# Mutating a nanobody against an AlpA family regulator

A proline in the loop between two helices sits in the middle of this binding site, with the target's N-terminal stretch on one side and a basic patch on the other. The target is an AlpA family transcriptional regulator from Betaproteobacteria.

Target sequence: MSKGIFIPATLPLTGKSRWSTIQKYSPVSRETFRKLSLKGRAPRPERMGIRCTYYDNQELHRWLKDPANYQSN

Starting nanobody: QVQLQESGGGLVQAGDSLRLSCTTSGSVTSSDPLGWFRQAPGEEREFGASILGSGITNYADSVKGRFTISRDNAKNTVYLQMNSLKAEDTAVYYCAALVLEDGEDLRLSRYWGQGTQVTVSS

Predicted structure:
Amino acid sequence: MSKGIFIPATLPLTGKSRWSTIQKYSPVSRETFRKLSLKGRAPRPERMGIRCTYYDNQELHRWLKDPANYQSN
Amino acid sequence: QVQLQESGGGLVQAGDSLRLSCTTSGSVTSSDPLGWFRQAPGEEREFGASILGSGITNYADSVKGRFTISRDNAKNTVYLQMNSLKAEDTAVYYCAALVLEDGEDLRLSRYWGQGTQVTVSS
């Protein structure tokens, strides 16, 4: 049974996204997103190059589909 | 505790308009996203529309251009204006909230209303 996407995302299905893209869909602020991520309740950050933080698009889709029940690996 | 109460459903003819309301109470804040989902008989509950704390709105493709979500934070109410209704819009419509809770553990919790029936006859 589909839980329904509370906030549908038009993110690419593969690759990675930065906060500037994520903020258009995020139910929470950037700081809250970082706090949730540290607790495993939002996607984990990935560092790509110096000072660049990205998030996996498949994990973002999983999170946005059901933020209340998301758990990171 | 969070409570969501929908109202405004009913029986209408195809082409008519209808406005649903959902009153929120408890720990829901203006920063918490609100939304409308719907469930037709024999189908899974599906996303209809949402509005973020920022005011950004999102719509399922099936309702874009016909439905408008809005919120009135002073009245703790979210609305769904449904125009140009079609028979396929027949469903139970559920109000939903995604509430940020910061007790012992920071988390998001999803809450649902009881639902309101919308029936569109041709």
């Amino acid at each position: 049974m589909s839980k329904g996407i509370f906030i549908p995302a038009t993110l690419p299905l593969t690759g990675k996204s930065r906060w500037s893209t994520i903020q258009k869909y995020s139910p929470v602020s950037r700081e809250t997103f970082r706090k949730l991520s540290l607790k495993g309740r939002a996607p984990r950050p990935e560092r790509m190059g110096i000072r660049c933080t990205y998030y996996d698009n498949q994990e973002l889709h999983r999170w946005l589909k059901d933020p209340a029940n998301y758990q990171s690996n | 505790q969070v409570q969501l109460q929908e109202s405004g459903g009913g029986l209408v003819q195809a082409g008519d308009s209808l406005r649903l309301s959902c009153t929120t109470s408890g720990s829901v804040t203006s920063s918490d996203p609100l939304g409308w989902f719907r469930q037709a008989p024999g189908e899974e509950r599906e996303f209809g529309a949402s509005i973020l704390g920022s005011g950004i709105t999102n719509y399922a493709d099936s309702v874009k251009g016909r439905f408008t979500i809005s919120r009135d934070n002073a009245k703790n109410t979210v609305y769904l204006q449904m125009n140009s209704l079609k028979a396929e819009d027949t469903a139970v419509y559920y109000c939903a909230a995604l509430v940020l809770e910061d007790g012992e553990d920071l988390r998001l919790s999803r809450y649902w209303g009881q639902g309101t029936q919308v029936t569109v006859s041709s």

All structures and binding effects here were predicted from modelled interfaces, and none was measured. Numbering runs sequentially along each chain, with no antibody scheme. Every mutation is in the binder, and the starting design served as the first lead.

## Step 1: A96->M + L108->V

Here the pair was predicted to lower binding sharply, and no reliable pose emerged. In CDR3, A96 had made no steady contact, while L108 lay against target V28 and L36. Valine may have been too short for that hydrophobic patch, or methionine too bulky at 96.

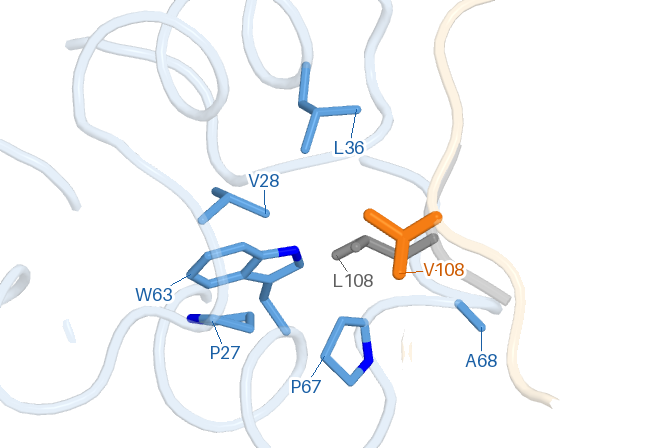
L108->V near target V28 and L36, with the old side chain gray, the new one orange and target residues blue. In every panel, a dashed line is a polar contact in that particular model; the text counts only contacts that most of the models share.

## Step 2: A97->E + L98->I + L106->A

After these mutations, the binder was predicted to hold on far more loosely than the current lead, with no dependable pose. A97 had no regular partner, but L98 had rested on target P27 and P67, and L106 on target K35, L36 and K39. Alanine probably could not cover that helical surface.

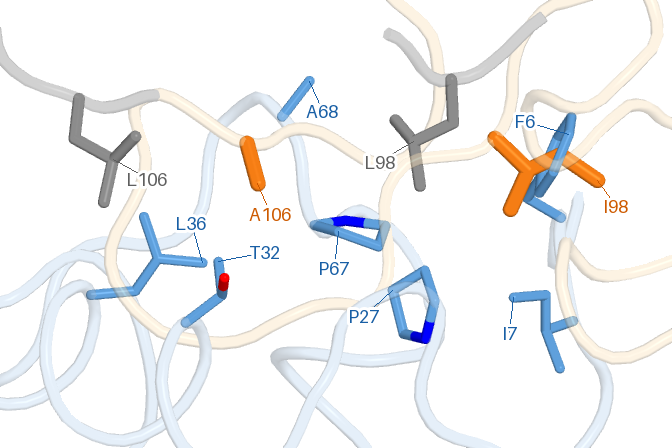
L106->A and L98->I, overlaid on the earlier pose, near target P27, L36 and P67.

## Step 3: R107->L + L108->M + R110->K

Status of this trio: predicted affinity diminished versus the current lead. Leucine at 107 removed a like-charge pairing with target R41 but hardly reached that residue. M108 shifted from target V28 and L36 to P67 and A68. K110 kept neither the arginine's salt bridge to target D66 nor its hydrogen bond to the K3 backbone. Binder D105 also lost its salt bridges to target K39 and R41, and new backbone hydrogen bonds there apparently did not compensate.

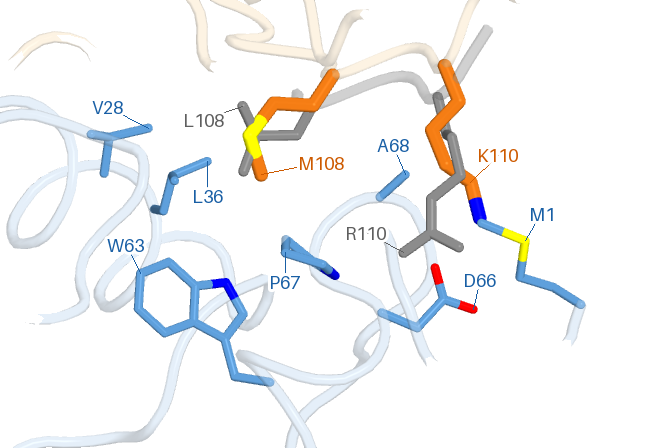
L108->M and R110->K near target V28, L36, D66 and P67.

## Step 4: G35->T + D105->S + L108->I

Here predicted binding fell steeply, leaving no trustworthy pose. G35 in CDR1 had lacked a steady contact. Neutral serine could not reproduce D105's salt bridges, and isoleucine's earlier branching may have fitted target V28 and L36 poorly.

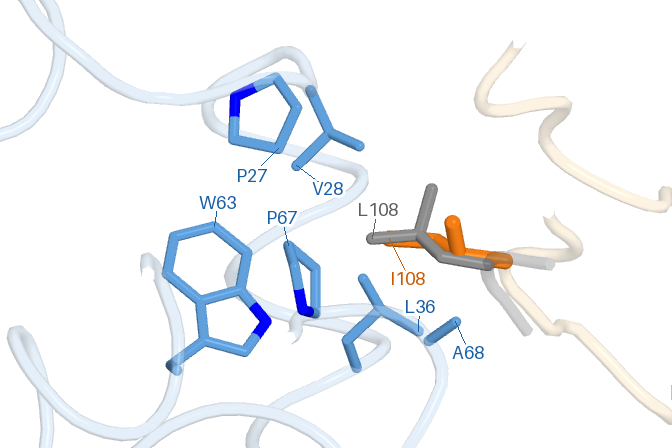
L108->I near target V28 and L36.

## Step 5: S31->I + A96->G + L98->P

After this set, the modelled grip was much looser than the current lead's, and the pose was uncertain. S31 in CDR1 had only grazed target P27. A flexible glycine and a rigid proline so close together could have distorted the base of CDR3, where L98 had met both target prolines, P27 and P67.

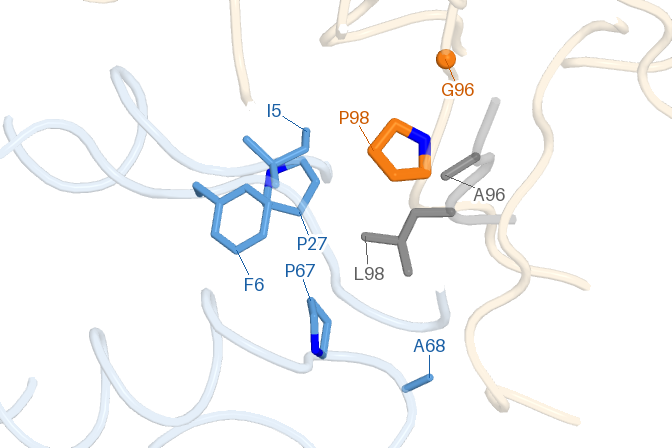
L98->P and A96->G near target P27 and P67.

## Step 6: A96->P + D105->S + L106->I

Status of these mutations: computed affinity greatly diminished, with no settled pose. D105 and L106 had together engaged the target's basic patch, including a backbone hydrogen bond from L106 to R41. Losing the charge, reshaping the leucine or kinking the backbone at 96 could each have contributed.

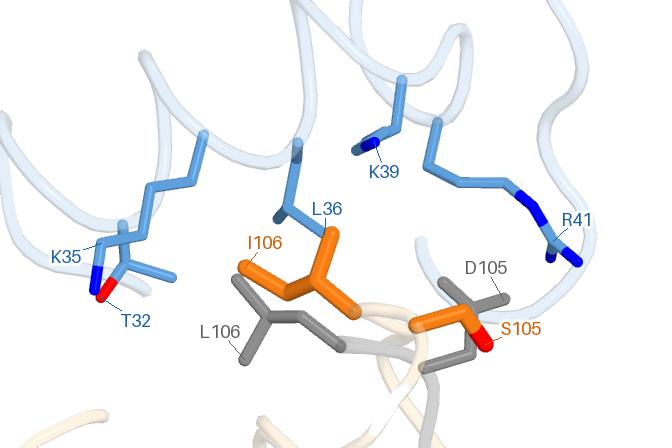
L106->I and D105->S near target K35, L36, K39 and R41.

## Step 7: P33->L + L98->V

Here the two mutations were predicted to weaken binding severely, and the binder could not be placed reliably. P33 in CDR1 and L98 had both leaned on target P27. Enlarging one and shortening the other may have spoiled the fit around its ring.

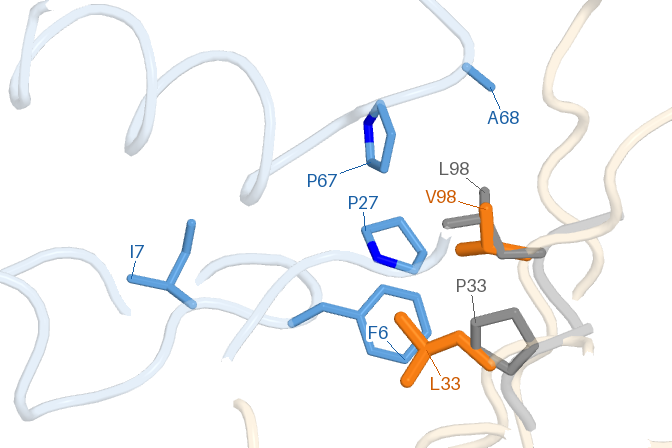
L98->V and P33->L near target P27 and P67.

## Step 8: S50->G + R110->Q

After this pair, the binder was predicted to hold on more tightly than the current lead. Q110 gave up the salt bridge to target D66 but, unlike the earlier lysine, kept the hydrogen bond to the K3 backbone. G50 in CDR2 only brushed target I5 and F6, yet removing the serine may have made room: binder F47 gained packing on target I7, and L52 on F6, although N58 lost its packing on P8. Both mutations were carried forward.

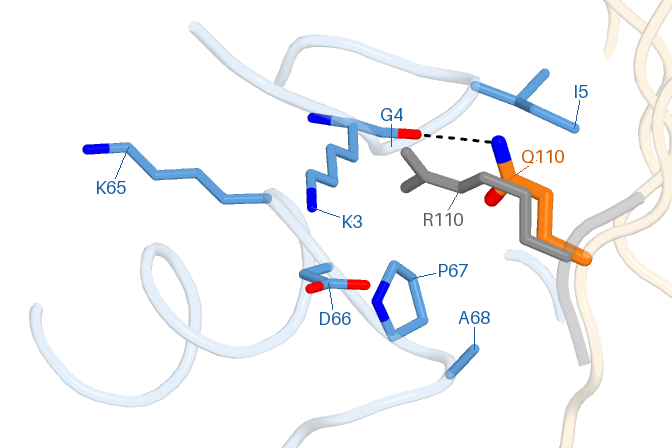
R110->Q near target K3, G4, I5 and D66.

## Step 9: P33->T + G35->V + I56->R

Status of the three: predicted affinity improved over the current lead. P33 had packed against target I5 and P27, whereas threonine, which can donate hydrogen bonds, made one to the P27 backbone. V35, like the glycine, scarcely touched target I5. R56 in CDR2 kept the isoleucine's contact with target K24 but not with F6. Binder F37 picked up target F6, while F47 moved from I5 and I7 to P8. This became the current lead.

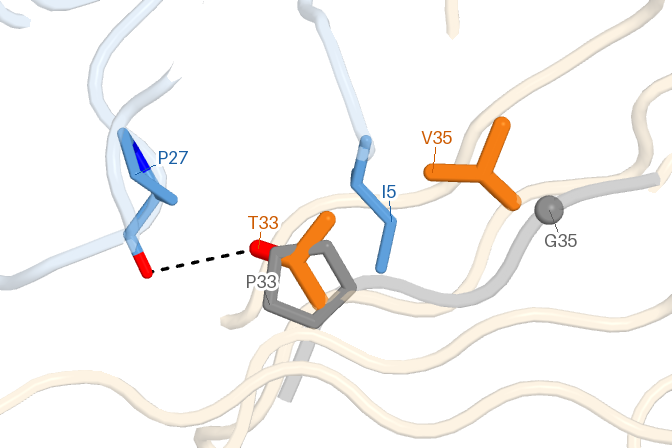
P33->T and G35->V near target I5 and P27.

## Step 10: T29->S + L52->T + N58->Q

Here the mutations raised predicted binding. Position 29 in CDR1 stayed out of steady contact. T52 gave up the leucine's packing on target Y25 and S26, only skimming S26 and P27. N58 had brushed target I7 and P8, and the longer glutamine reached the P8 backbone with a hydrogen bond. Binder R56 added another to the target Q23 backbone. These bonds plausibly outweighed the lost packing, and all three mutations were kept.

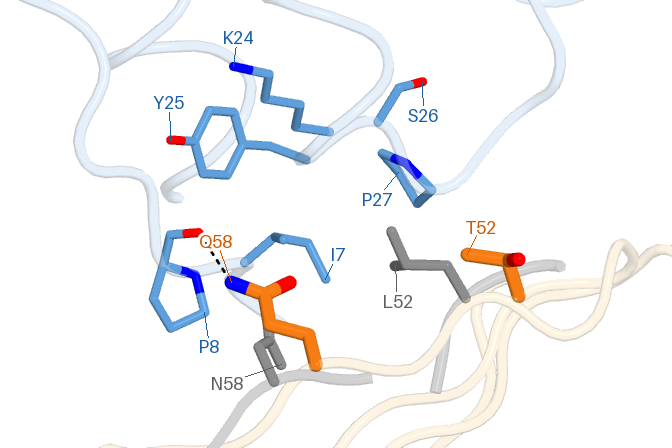
L52->T and N58->Q near target P8, Y25, S26 and P27.

## Step 11: R56->Y + L98->F + R107->Y

After these aromatic swaps, the expected hold was far looser than the current lead's, with no credible pose. R56 had been bonding to the backbone of target Q23, K24 and S26, and R107 had lain against R41. L98 had been tucked among target I5, P27 and P67, where a ring may not have fitted.

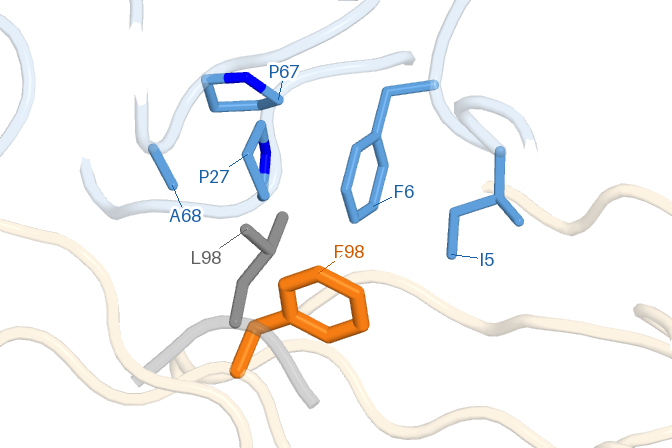
L98->F near target I5, P27 and P67.

## Step 12: Q58->A + L98->I + L100->D

Status of this combination: modelled affinity much diminished, and the pose unresolved. Alanine had no side-chain donor for the target P8 backbone, isoleucine reshaped position 98, and aspartate put a charge where L100 had packed against target T32. Any of these could have been costly.

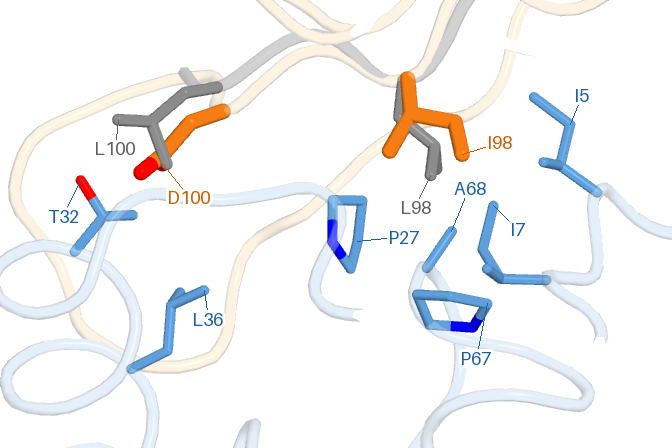
L98->I and L100->D, overlaid on the earlier pose, near target P27, T32 and P67.

## Step 13: T33->V + V35->Y + L98->Y

Here computed binding dropped heavily, and no convincing pose was found. Valine lacked the hydroxyl of T33, which had bonded to the target P27 backbone. The two tyrosines may also have crowded target I5, which V35 had grazed and L98 had packed against.

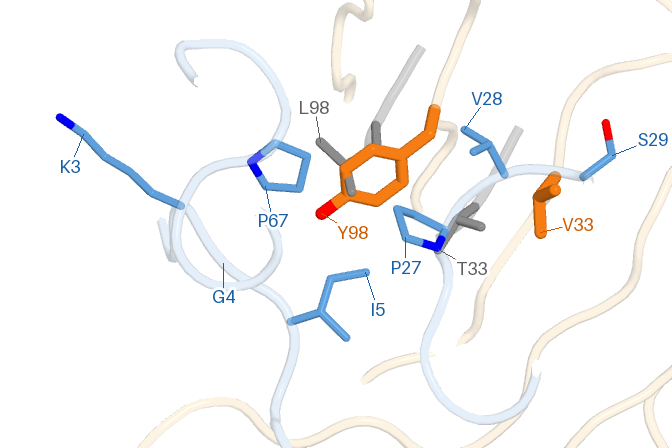
L98->Y and T33->V near target I5, P27 and P67.

## Step 14: R56->Y + L106->Y + Q110->M

After these mutations, the predicted hold was much weaker than the current lead's. Y56 kept only target K24 of the arginine's three backbone partners. Y106 retained target K35 but lost L36 and the hydrogen bond to R41. Q110 had by now been packing on target G4, I5 and A68 and bonding to the I5 backbone, while methionine merely lay against I5. Binder Q58 also lost its bond to target P8.

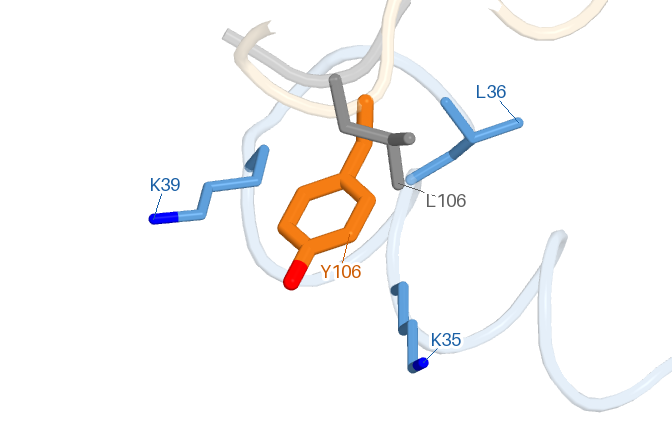
L106->Y near target K35, L36 and K39.

## Step 15: V35->M + T52->I + L100->S

Status of this set: predicted affinity far below the current lead. M35 and I52 turned glancing contacts into packing on target I5 and P27, respectively, while S100 hardly reached T32. The added bulk may have displaced neighbors, since binder T33, F37 and Q58 lost their packing on P27, packing on F6 and bond to P8, respectively.

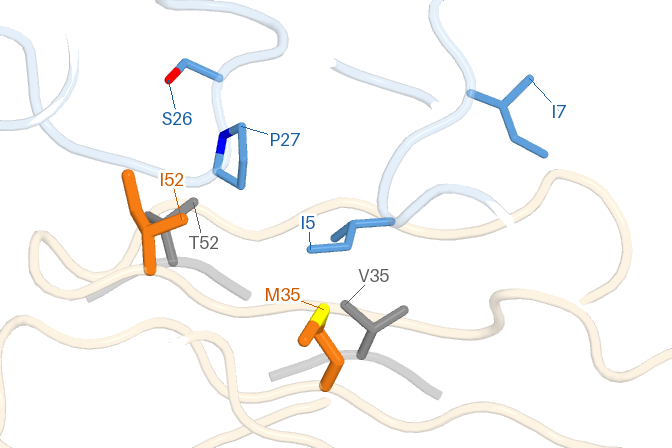
T52->I and V35->M near target I5, S26 and P27.

## Step 16: T52->S + R56->H + D105->S

Here predicted binding declined steeply. S52 skimmed target S26 and P27 much as threonine had. The shorter H56 lost all the arginine's backbone hydrogen bonds and only brushed target Q23. S105 gave up the salt bridge to target R41, and binder L106 lost its backbone bond there. Two polar anchors thus went together, which likely explained the drop.

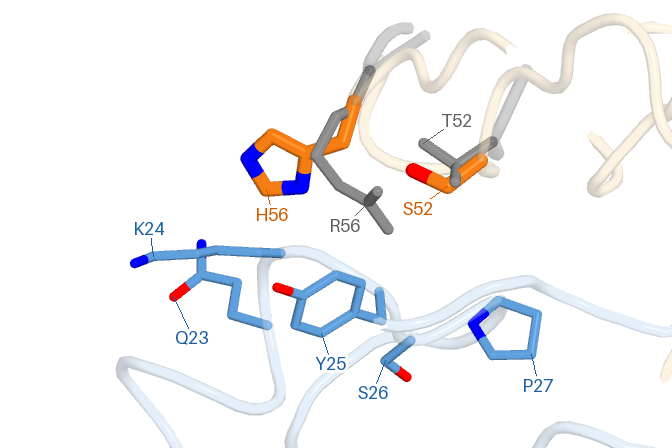
R56->H and T52->S near target Q23, K24 and S26.

## Step 17: A96->M + L100->S + Y111->D

After this trio, the binder was expected to hold on far more loosely than the current lead, and its pose was unreliable. A96 now sat against target I5, probably leaving little room for methionine. Serine shortened the side chain that had met target T32, and aspartate added charge where Y111 had brushed I5.

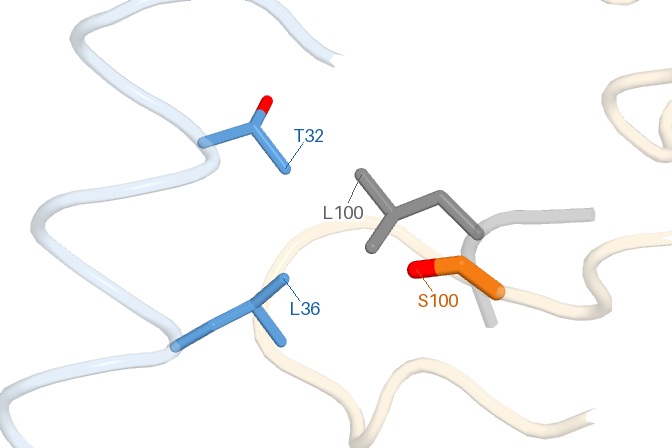
L100->S near target T32 and L36.

## Step 18: A97->M + Q110->W

Status of the pair: computed affinity greatly diminished. M97 lost the alanine's faint contact with target I5. W110 packed on I5 but lacked the glutamine's backbone hydrogen bond and its contacts with target G4 and A68. Binder F37, F47 and Q58 also lost contacts with target F6 or P8, suggesting that the N-terminal stretch had shifted.

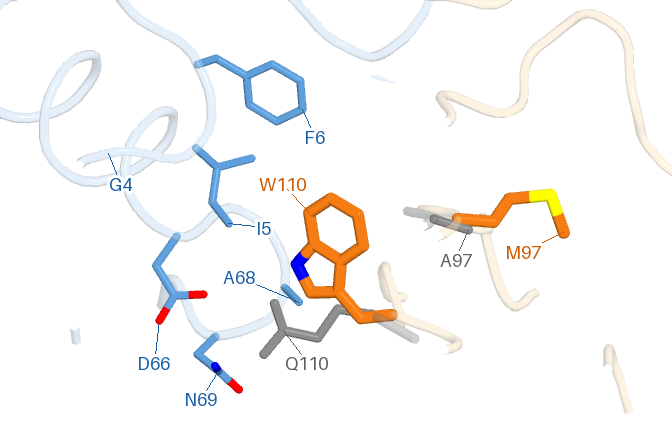
Q110->W and A97->M near target G4, I5 and A68.

## Step 19: A97->L + L98->D

Here the mutations were predicted to cut binding drastically, with no reliable pose. Leucine added bulk where A97 had only grazed target I5. Aspartate at 98 would have faced the nonpolar target I5, P27 and P67, probably an expensive place to bury a charge.

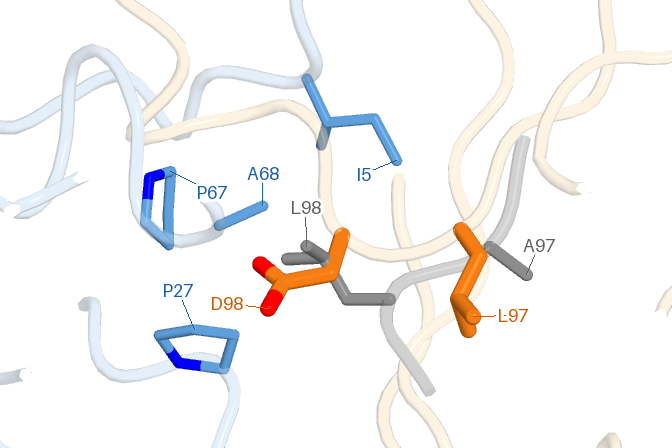
L98->D and A97->L, overlaid on the earlier pose, near target I5, P27 and P67.

## What this target wants from a binder

The best design came from step 10, with a confidently modelled interface and far better predicted binding than the start. It carried T29->S + P33->T + G35->V + S50->G + L52->T + I56->R + N58->Q + R110->Q.

Final sequence: QVQLQESGGGLVQAGDSLRLSCTTSGSVSSSDTLVWFRQAPGEEREFGAGITGSGRTQYADSVKGRFTISRDNAKNTVYLQMNSLKAEDTAVYYCAALVLEDGEDLRLSQYWGQGTQVTVSS

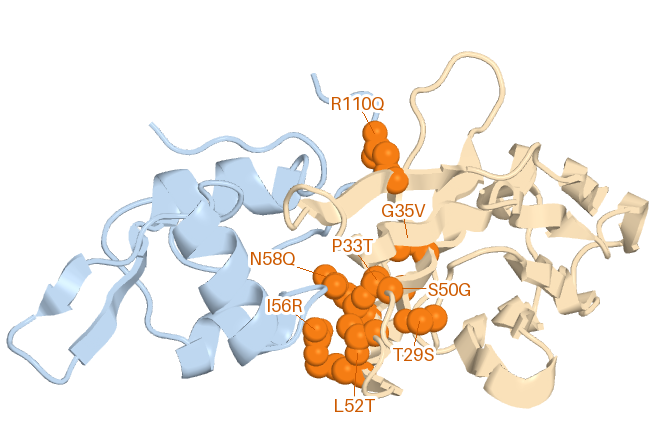
The whole final complex, with the target pale blue, the binder pale orange and the side chains that differ from the start as orange spheres.

No mutation was tested alone, so individual roles remain inferences. The predictions favored leucines in CDR3: L98 against target I5, P27 and P67, L100 against T32, L106 against K35 and L36, and L108 against V28, L36 and P67. Framework aromatics F37, F47 and W112 covered the target's N-terminal stretch, and D105 supplied a negative charge for target R41.

Around that core, the predictions favored side chains that can hydrogen bond to the target's backbone: T33 to P27, R56 to Q23, K24 and S26, Q58 to P8, and Q110 to I5. Small residues suited binder positions 50, 52, 96 and 97.

They disfavored every variant that replaced one of those four leucines, even conservatively, or removed the charge at 105. Variants with bulk at 96 or 97, or aromatic rings at 35, 56 or 110, also fared poorly.